Biochemist: The target is Sedlin from Saccharomycetales: MTILFVSLISRDNRPLYIQPFVAGSAADERTANELLKYNFLSHMSLDIFESPFAQPAPDPNTKKTYVLLFVQDGVYVFGHQTSTGLRIVVGATRAENELPDEGLNGVFADIQRAYLKLVCNPFKTIESENEEIENPRFDRQIKEAVARWENRSLST

The starting minibinder is: MSKLDKVIKLFREMIKETENSKYEYIHRRFKRALKWLKYFKRLIEKNGYSEKVEDNTAKLFRERLKVLKKEYKKIKSQ

The predicted pose of the binder on its target:
């Protein structure tokens, strides 16, 4: 399984952040279209988070803190809504014959922790939770969280 | 008028048409889609993406509009 993107969405359904993990330049038309595709998948996740009928919840018989929201075009879209209403979305593809357990608890926890460090800055305005994130330290923390996940099986 | 601006106009029309407590659920979905479409427009402008990227984005949201309109018609017929 390979993580293709991480995105954050505010409780007011505003896009806050997206980090793609695909090779290519932002100026490359193909890479631009993939970034917009990942943003569109993040938008579609809100149909699940905002559904009035049945919202998916982690299976209480597992230790997972996240759920599979949907699968589209070979991309598995996982999500977690925090107690403050922040929505964390992780898109991944998987190779054939991979194990079904994604092991994403650490990724979701690391992303939430990085966000809390960002918004708990006492010099931020009250509207910072609705502002798009443009922060190099936050970018690095997201990339490190994904790298730790990628290396988890190699270290054992 | 760009293809994105035409789609924005179509979403605004559906938001106005669904501005009724009977349609609150689908109204919010149209509004959410428009919010994200405007976000995509800003991303395209900020990064200087080509007209082809813009046209592909417009196509994505036109298909989204079709899906939402189909669901609206189902609600309306109830």
């Amino acid at each position: 399984m390979t993580i293709l993107f991480v995105s954050l969405i505010s409780r007011d359904n505003r896009p806050l952040y997206i980090q793609p993990f695909v090779a290519g330049s932002a100026a490359d038309e193909r890479t631009a279209n993939e970034l917009l595709k990942y943003n569109f998948l993040s938008h579609m996740s809100l149909d699940i988070f905002e559904s009035p009928f049945a919202q998916p919840a982690p299976d209480p018989n597992t230790k997972k803190t996240y759920v599979l929201l949907f699968v589209q075009d070979g991309v598995y879209v996982f999500g977690h809504q925090t107690s403050t209403g922040l929505r964390i979305v992780v898109g991944a593809t998987r190779a054939e014959n991979e194990l079904p357990d994604e092991g994403l608890n650490g990724v979701f926890a690391d992303i939430q922790r990085a966000y809390l460090k960002l918004v708990c800055n006492p010099f931020k305005t009250i509207e910072s939770e609705n502002e798009e994130i443009e922060n190099p330290r936050f970018d690095r923390q997201i990339k490190e969280a994904v790298a730790r996940w990628e290396n988890r099986s190699l270290s054992t | 008028m760009s293809k994105l601006d035409k789609v924005i106009k179509l979403f605004r029309e559906m938001i106005k048409e669904t501005e009724n407590s009977k349609y609150e659920y689908i109204h919010r979905r149209f509004k959410r889609a428009l919010k994200w479409l405007k976000y995509f427009k800003r991303l395209i402008e900020k990064n200087g993406y080509s007209e082809k990227v813009e046209d592909n984005t417009a196509k994505l949201f036109r298909e989204r509009l079709k899906v939402l309109k189909k669901e609206y018609k189902k609600i309306k017929s109830q």

Structural biologist: Every structure and effect here comes from prediction, with no laboratory measurement behind it.

Biochemist: If we introduce Y39F, F40S and F61V into the binder, should we expect improvement?

Structural biologist: No, expect a large decline. Binder Phe39 stays against target Pro15 but cannot hydrogen-bond to Asn39 as the tyrosine does. Binder Ser40 bonds to that asparagine but gives up packing on target Leu36 and Phe40, while Val61 no longer reaches Phe40. Losing two rings from this hydrophobic patch may contribute.

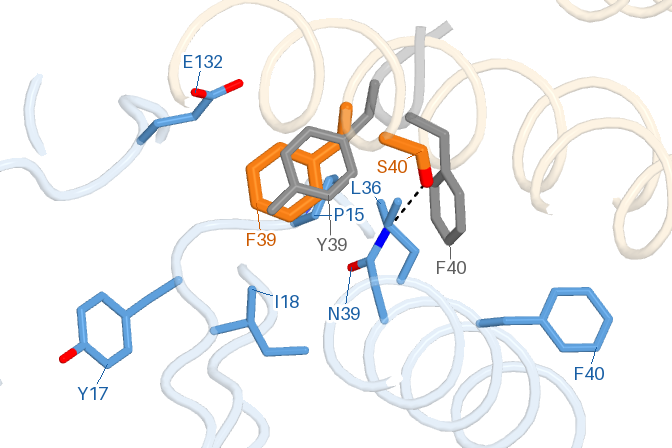
Y39F and F40S near target Pro15, Leu36, Asn39 and Phe40, with old side chains gray, new ones orange and target residues blue. Throughout, dashed lines are the polar contacts of just the one model drawn; only those that persist from model to model count as bonds in the text.

Biochemist: True or false: Y39F with V53A is predicted to favor binding.

Structural biologist: False; predicted binding is far weaker. Binder Phe39 again keeps its packing but loses the bond to target Asn39. Binder Val53 rests on target Glu29 and Ala32, whereas the shorter alanine only grazes Leu36. Either loss could matter.

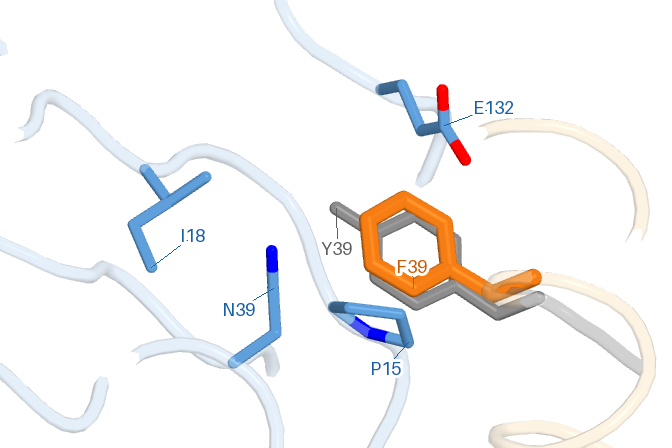
Y39F beside target Pro15, Ile18, Asn39 and Glu132.

Biochemist: Is the Y25L, R42T variant predicted to bind less well?

Structural biologist: No, comparable binding is expected. The binder gives up Tyr25's contact with target Pro52 and Arg42's salt bridge to Glu132, while its Ser50 gains a hydrogen bond to Glu29. Both lost contacts seem dispensable, and the starting sequence remains the working design.

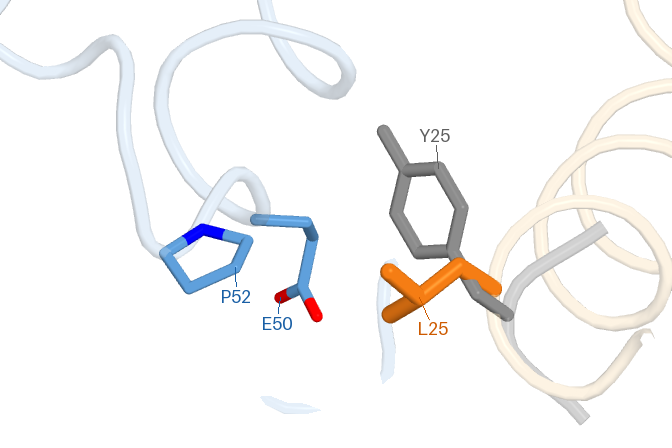
Y25L near target Glu50 and Pro52.

Biochemist: How do F40N and R64Y alter recognition of the target?

Structural biologist: Predicted recognition improves, so this becomes the working design. Binder Asn40 trades the phenylalanine's broad packing for hydrogen bonds to target Asn39 and the backbone of Leu36. Binder Tyr64 lies against target Phe40 and His43, replacing arginine's salt bridge to Asp47 with a hydrogen bond. Both seem suited to a surface mixing polar and nonpolar groups, though their contributions are inseparable. Binder Tyr39 meanwhile loses its bond to Asn39.

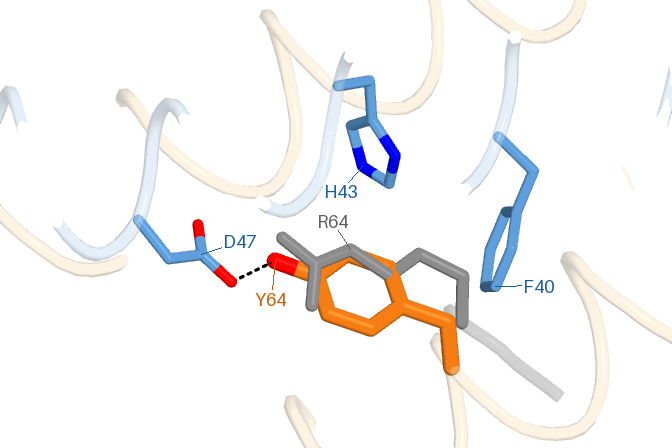
R64Y beside target Phe40, His43 and Asp47.

Biochemist: Tell me what Y25S, N40I and F61M do to predicted affinity.

Structural biologist: They lower it, by prediction. Binder Ser25 loses the tyrosine's contacts with target Ser51 and Pro52. Binder Ile40 packs against target Leu36 and Asn39 without asparagine's hydrogen bonds, and Met61 still meets target Phe40, now without a ring. The cost may be shared among them.

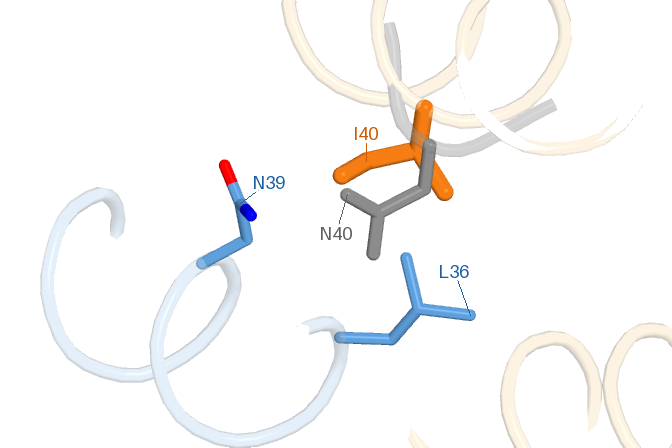
N40I beside target Leu36 and Asn39.

Biochemist: Are R29K, Y39L and Y64M bad news for predicted binding?

Structural biologist: Yes, very bad news in the prediction, which cannot place the binder reliably. The mutations replace the binder's Arg29 and Tyr64, both bonded to target Asp47, and the Tyr39 ring over Pro15. Without a trustworthy complex, I cannot say what the replacements touch.

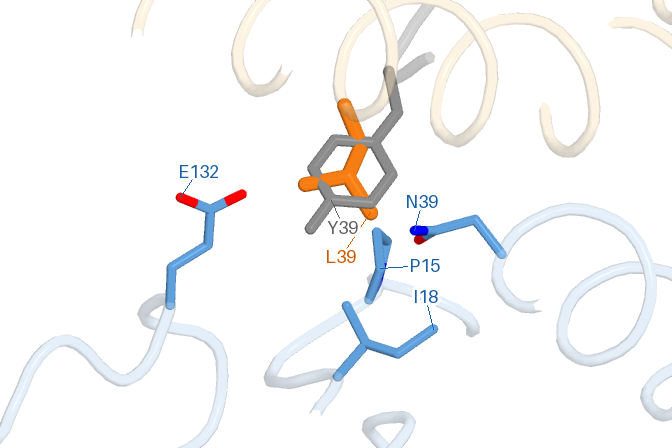
Y39L with target Pro15, Ile18, Asn39 and Glu132.

Biochemist: Should we expect improvement from R29N, S50A and K52W?

Structural biologist: No, expect a steep decline. Binder Asn29, short and neutral, loses the salt bridge to target Asp47. Binder Ala50 cannot hydrogen-bond to target Glu29, although Trp52 now does, and also leans on Asn33. Those additions apparently cannot compensate, and the missing bridge is one plausible cause.

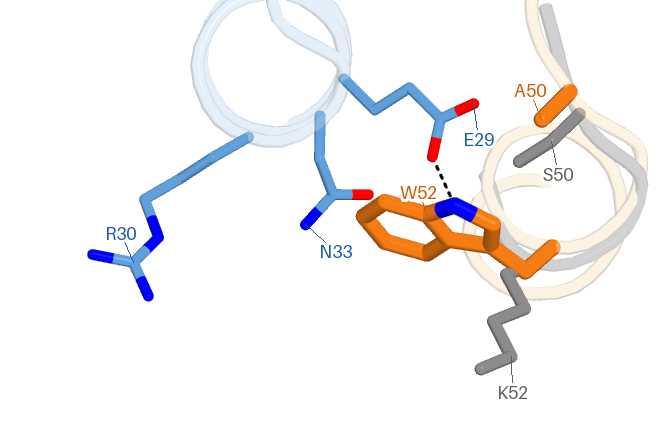
K52W and S50A near target Glu29, Arg30 and Asn33.

Biochemist: True or false: Y49F, L60K and Y64R are expected to favor binding.

Structural biologist: False; predicted binding is essentially unaffected, and the working design stays. Binder Phe49 keeps target Ala32 and adds Leu36, while Lys60 loses most of leucine's packing on target Lys37 and Phe40. Binder Arg64 restores the salt bridge to Asp47. Arginine thus looks acceptable here too, unless gains and losses are cancelling.

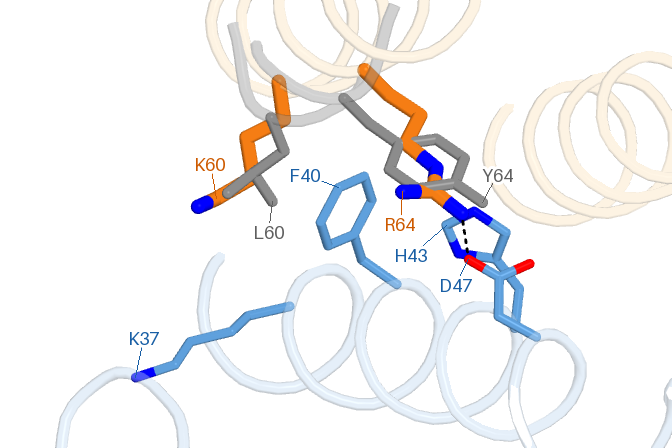
Y64R and L60K near target Lys37, Phe40, His43 and Asp47.

Biochemist: Is weaker binding predicted with R32E, L43M and K46R?

Structural biologist: Yes, much weaker binding is predicted, with no dependable complex. Binder Arg32 normally lies along target Asn13 and Leu46 and pairs with Asp47, which glutamate would probably repel. The other mutations, at binder Leu43 on target Leu36 and binder Lys46 by Glu134, are chemically milder, so I suspect the charge reversal.

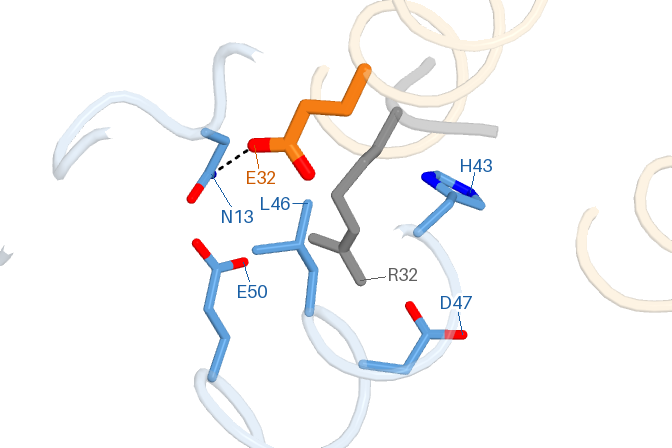
R32E with target Asn13, Leu46, Asp47 and Glu50.

Biochemist: How do W36T, T57V and Y64Q alter recognition?

Structural biologist: Predicted recognition worsens sharply. Binder Trp36 nestles among target Ile9, Pro15, Asn39, Ser42, His43 and Leu46, and hydrogen-bonds to the backbone of Asn13. Threonine reaches only His43. Binder Val57 gains packing on target Leu36, and Gln64 keeps the Phe40 and Asp47 contacts, so the emptied tryptophan pocket is the likeliest explanation.

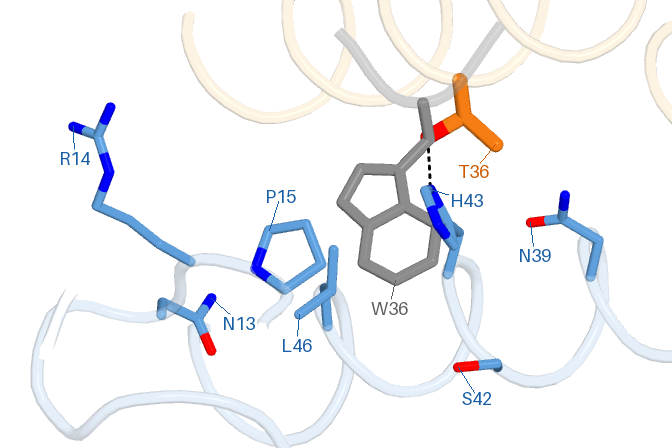
W36T among target Asn13, Pro15, Asn39, Ser42, His43 and Leu46.

Biochemist: What do R32G, K35N and Y64L do to modelled affinity?

Structural biologist: Predicted affinity falls greatly, and the binder's placement becomes uncertain. Binder Asn35 removes a positive charge near target Arg14, which might seem helpful. But Gly32 and Leu64 both lack groups that bond to target Asp47, and glycine may also loosen the binder's second helix.

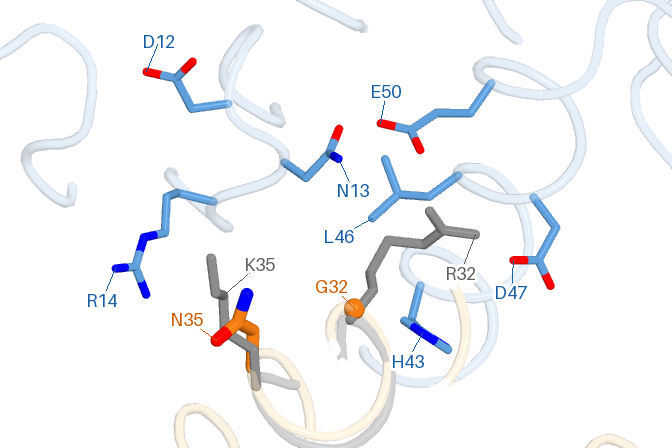
R32G and K35N with target Asn13, Arg14, Leu46 and Asp47.

Biochemist: Are R32K, S50H and F61H bad news?

Structural biologist: Yes, the predicted loss is severe, again without a credible pose. Binder Lys32 keeps the charge but lacks arginine's flat, multiply bonding tip, so charge alone may not satisfy target Asp47. The histidines cloud that inference, because they replace the binder's Ser50, bonded to target Glu29, and Phe61, resting on Phe40.

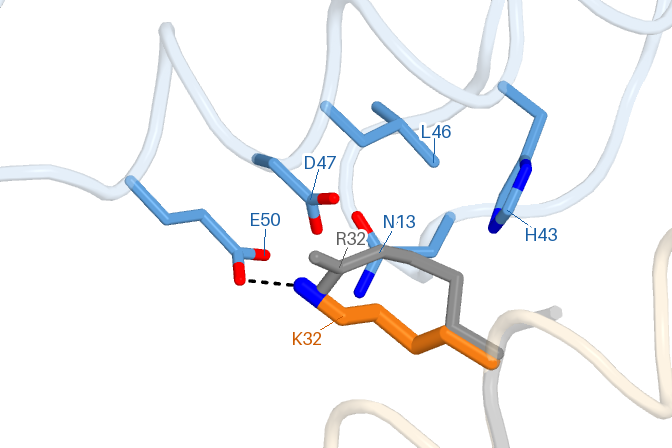
R32K with target Asn13, His43, Leu46 and Asp47.

Biochemist: If we introduce R32A, Y49A and T57I, should the binder improve?

Structural biologist: No, expect a large decline, with no reliable placement. The alanines remove the binder's Arg32 bridge to target Asp47 and its Tyr49 ring on Ala32, while Ile57 enlarges a residue that only brushes target Leu36. Every Arg32 replacement so far accompanies this collapse, suggesting an anchor, though none comes alone.

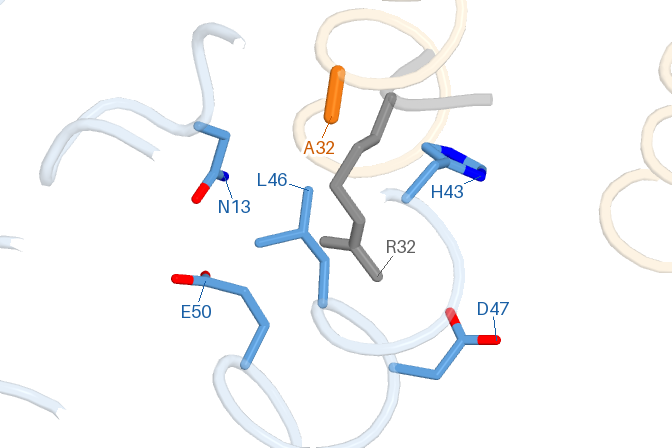
R32A with target Asn13, Leu46, Asp47 and Glu50.

Biochemist: True or false: Y25H, N40I and K46H are predicted to favor binding.

Structural biologist: False; predicted binding is about the same, so nothing carries forward. Binder His25 leaves target Ser51 and Pro52, Ile40 forfeits both hydrogen bonds, and His46 loses the bridge to target Glu134. None seems essential, so N40I by itself is unlikely to explain the earlier decline with Y25S and F61M.

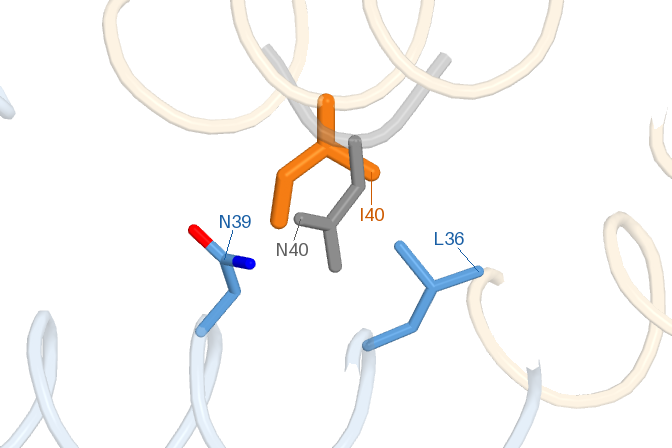
N40I next to target Leu36 and Asn39.

Biochemist: Is the S21P, L60Y, V67G variant expected to bind less well?

Structural biologist: No, better binding is predicted, and it becomes the working design. Binder Tyr60 meets the same target Lys37 and Phe40 as leucine, perhaps covering them more fully, and nearby Tyr64 adds packing on Asp47. Binder positions 21, in a loop, and 67, in the third helix, make no stable target contact before or after. The contacts don't settle which mutation helps.

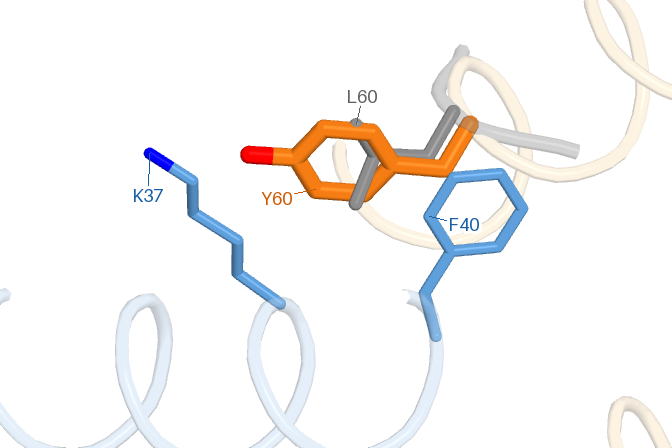
L60Y beside target Lys37 and Phe40.

Biochemist: How do K35A and Y39F alter recognition?

Structural biologist: It worsens greatly in the prediction. Binder Ala35 removes the like charge near target Arg14, and Phe39 keeps Pro15 and Asn39 while adding Glu132. Binder Asn40 loses its backbone bond to target Leu36, but the contacts hardly explain such a drop. Every variant lacking Tyr39 fares badly, hinting that its hydroxyl matters, even though it shows no hydrogen bond to the target in the working design.

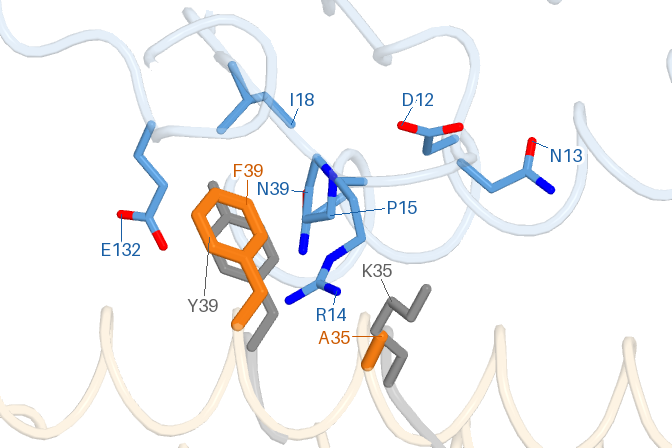
Y39F and K35A near target Arg14, Pro15, Asn39 and Glu132.

Biochemist: Tell me what R29E and Y49W do to computed affinity.

Structural biologist: They lower predicted affinity substantially. Binder Trp49 keeps target Ala32 and Leu36, adding Leu35 and a hydrogen bond to the backbone of Ala26. Binder Glu29, however, replaces the Asp47 salt bridge with a negative charge beside target Asp47 and Glu50. That repulsion probably outweighs any benefit from the larger ring.

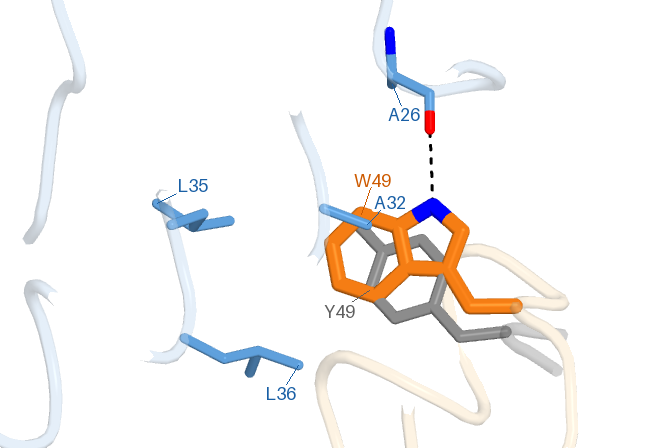
Y49W beside target Ala26, Ala32, Leu35 and Leu36.

Biochemist: Are R42F and F61W bad news?

Structural biologist: No, the prediction is neither good nor bad, and neither is kept. Binder Phe42 drops the bridge to target Glu132, which binder Tyr39 now hydrogen-bonds instead. Binder Trp61 keeps target Phe40 and adds His43, while Asn40 loses its hydrogen bonds. Position 61 appears to accommodate a larger aromatic ring.

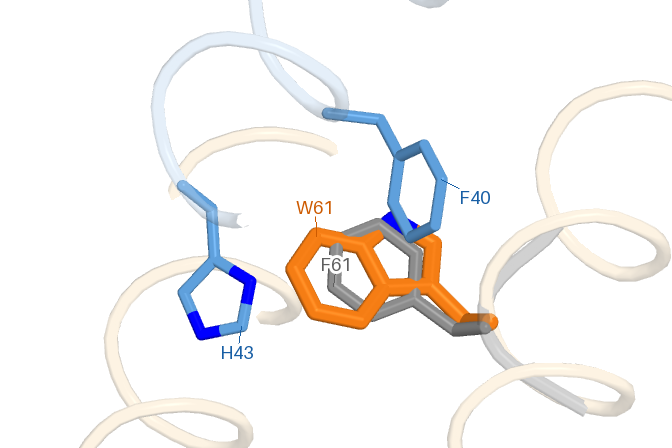
F61W beside target Phe40 and His43.

Biochemist: Which design comes out best overall?

Structural biologist: The one carrying S21P, F40N, L60Y, R64Y and V67G, with a confidently modelled interface and better predicted binding than the start: MSKLDKVIKLFREMIKETENPKYEYIHRRFKRALKWLKYNKRLIEKNGYSEKVEDNTAKYFREYLKGLKKEYKKIKSQ

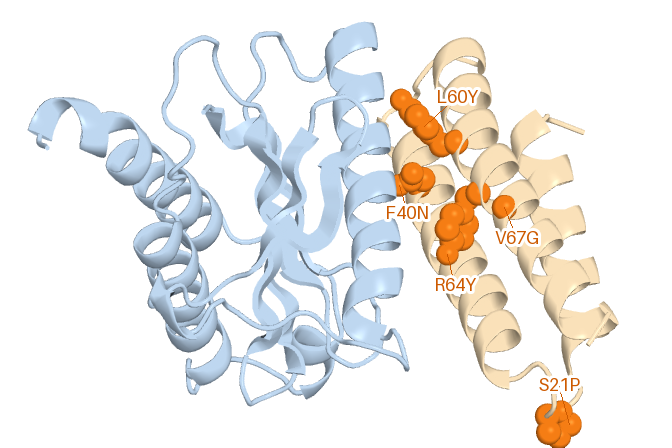
The final complex, with the target pale blue, the binder pale orange and side chains that differ from the start as orange spheres.

Biochemist: What does this target want from a binder?

Structural biologist: Mutations come in groups, so individual roles are inferred. On the binder's second helix, the predictions favor arginines at 29 and 32 facing target Asp47, tryptophan at 36 in the pocket by Pro15 and Leu46, and tyrosine at 39 over Pro15 and Asn39. Asparagine suits binder position 40, though isoleucine can be tolerated.

On the third helix, they favor aromatic side chains at 60, 61 and 64 around target Phe40, with position 64 also able to bond to Asp47, as tyrosine and arginine can. Binder positions 25, 42 and 46 look more forgiving.

The predictions disfavor replacing either arginine at 29 or 32, even with lysine, placing acidic residues near target Asp47 and Glu50, shrinking binder Trp36, or exchanging Tyr39 for a purely hydrophobic side chain.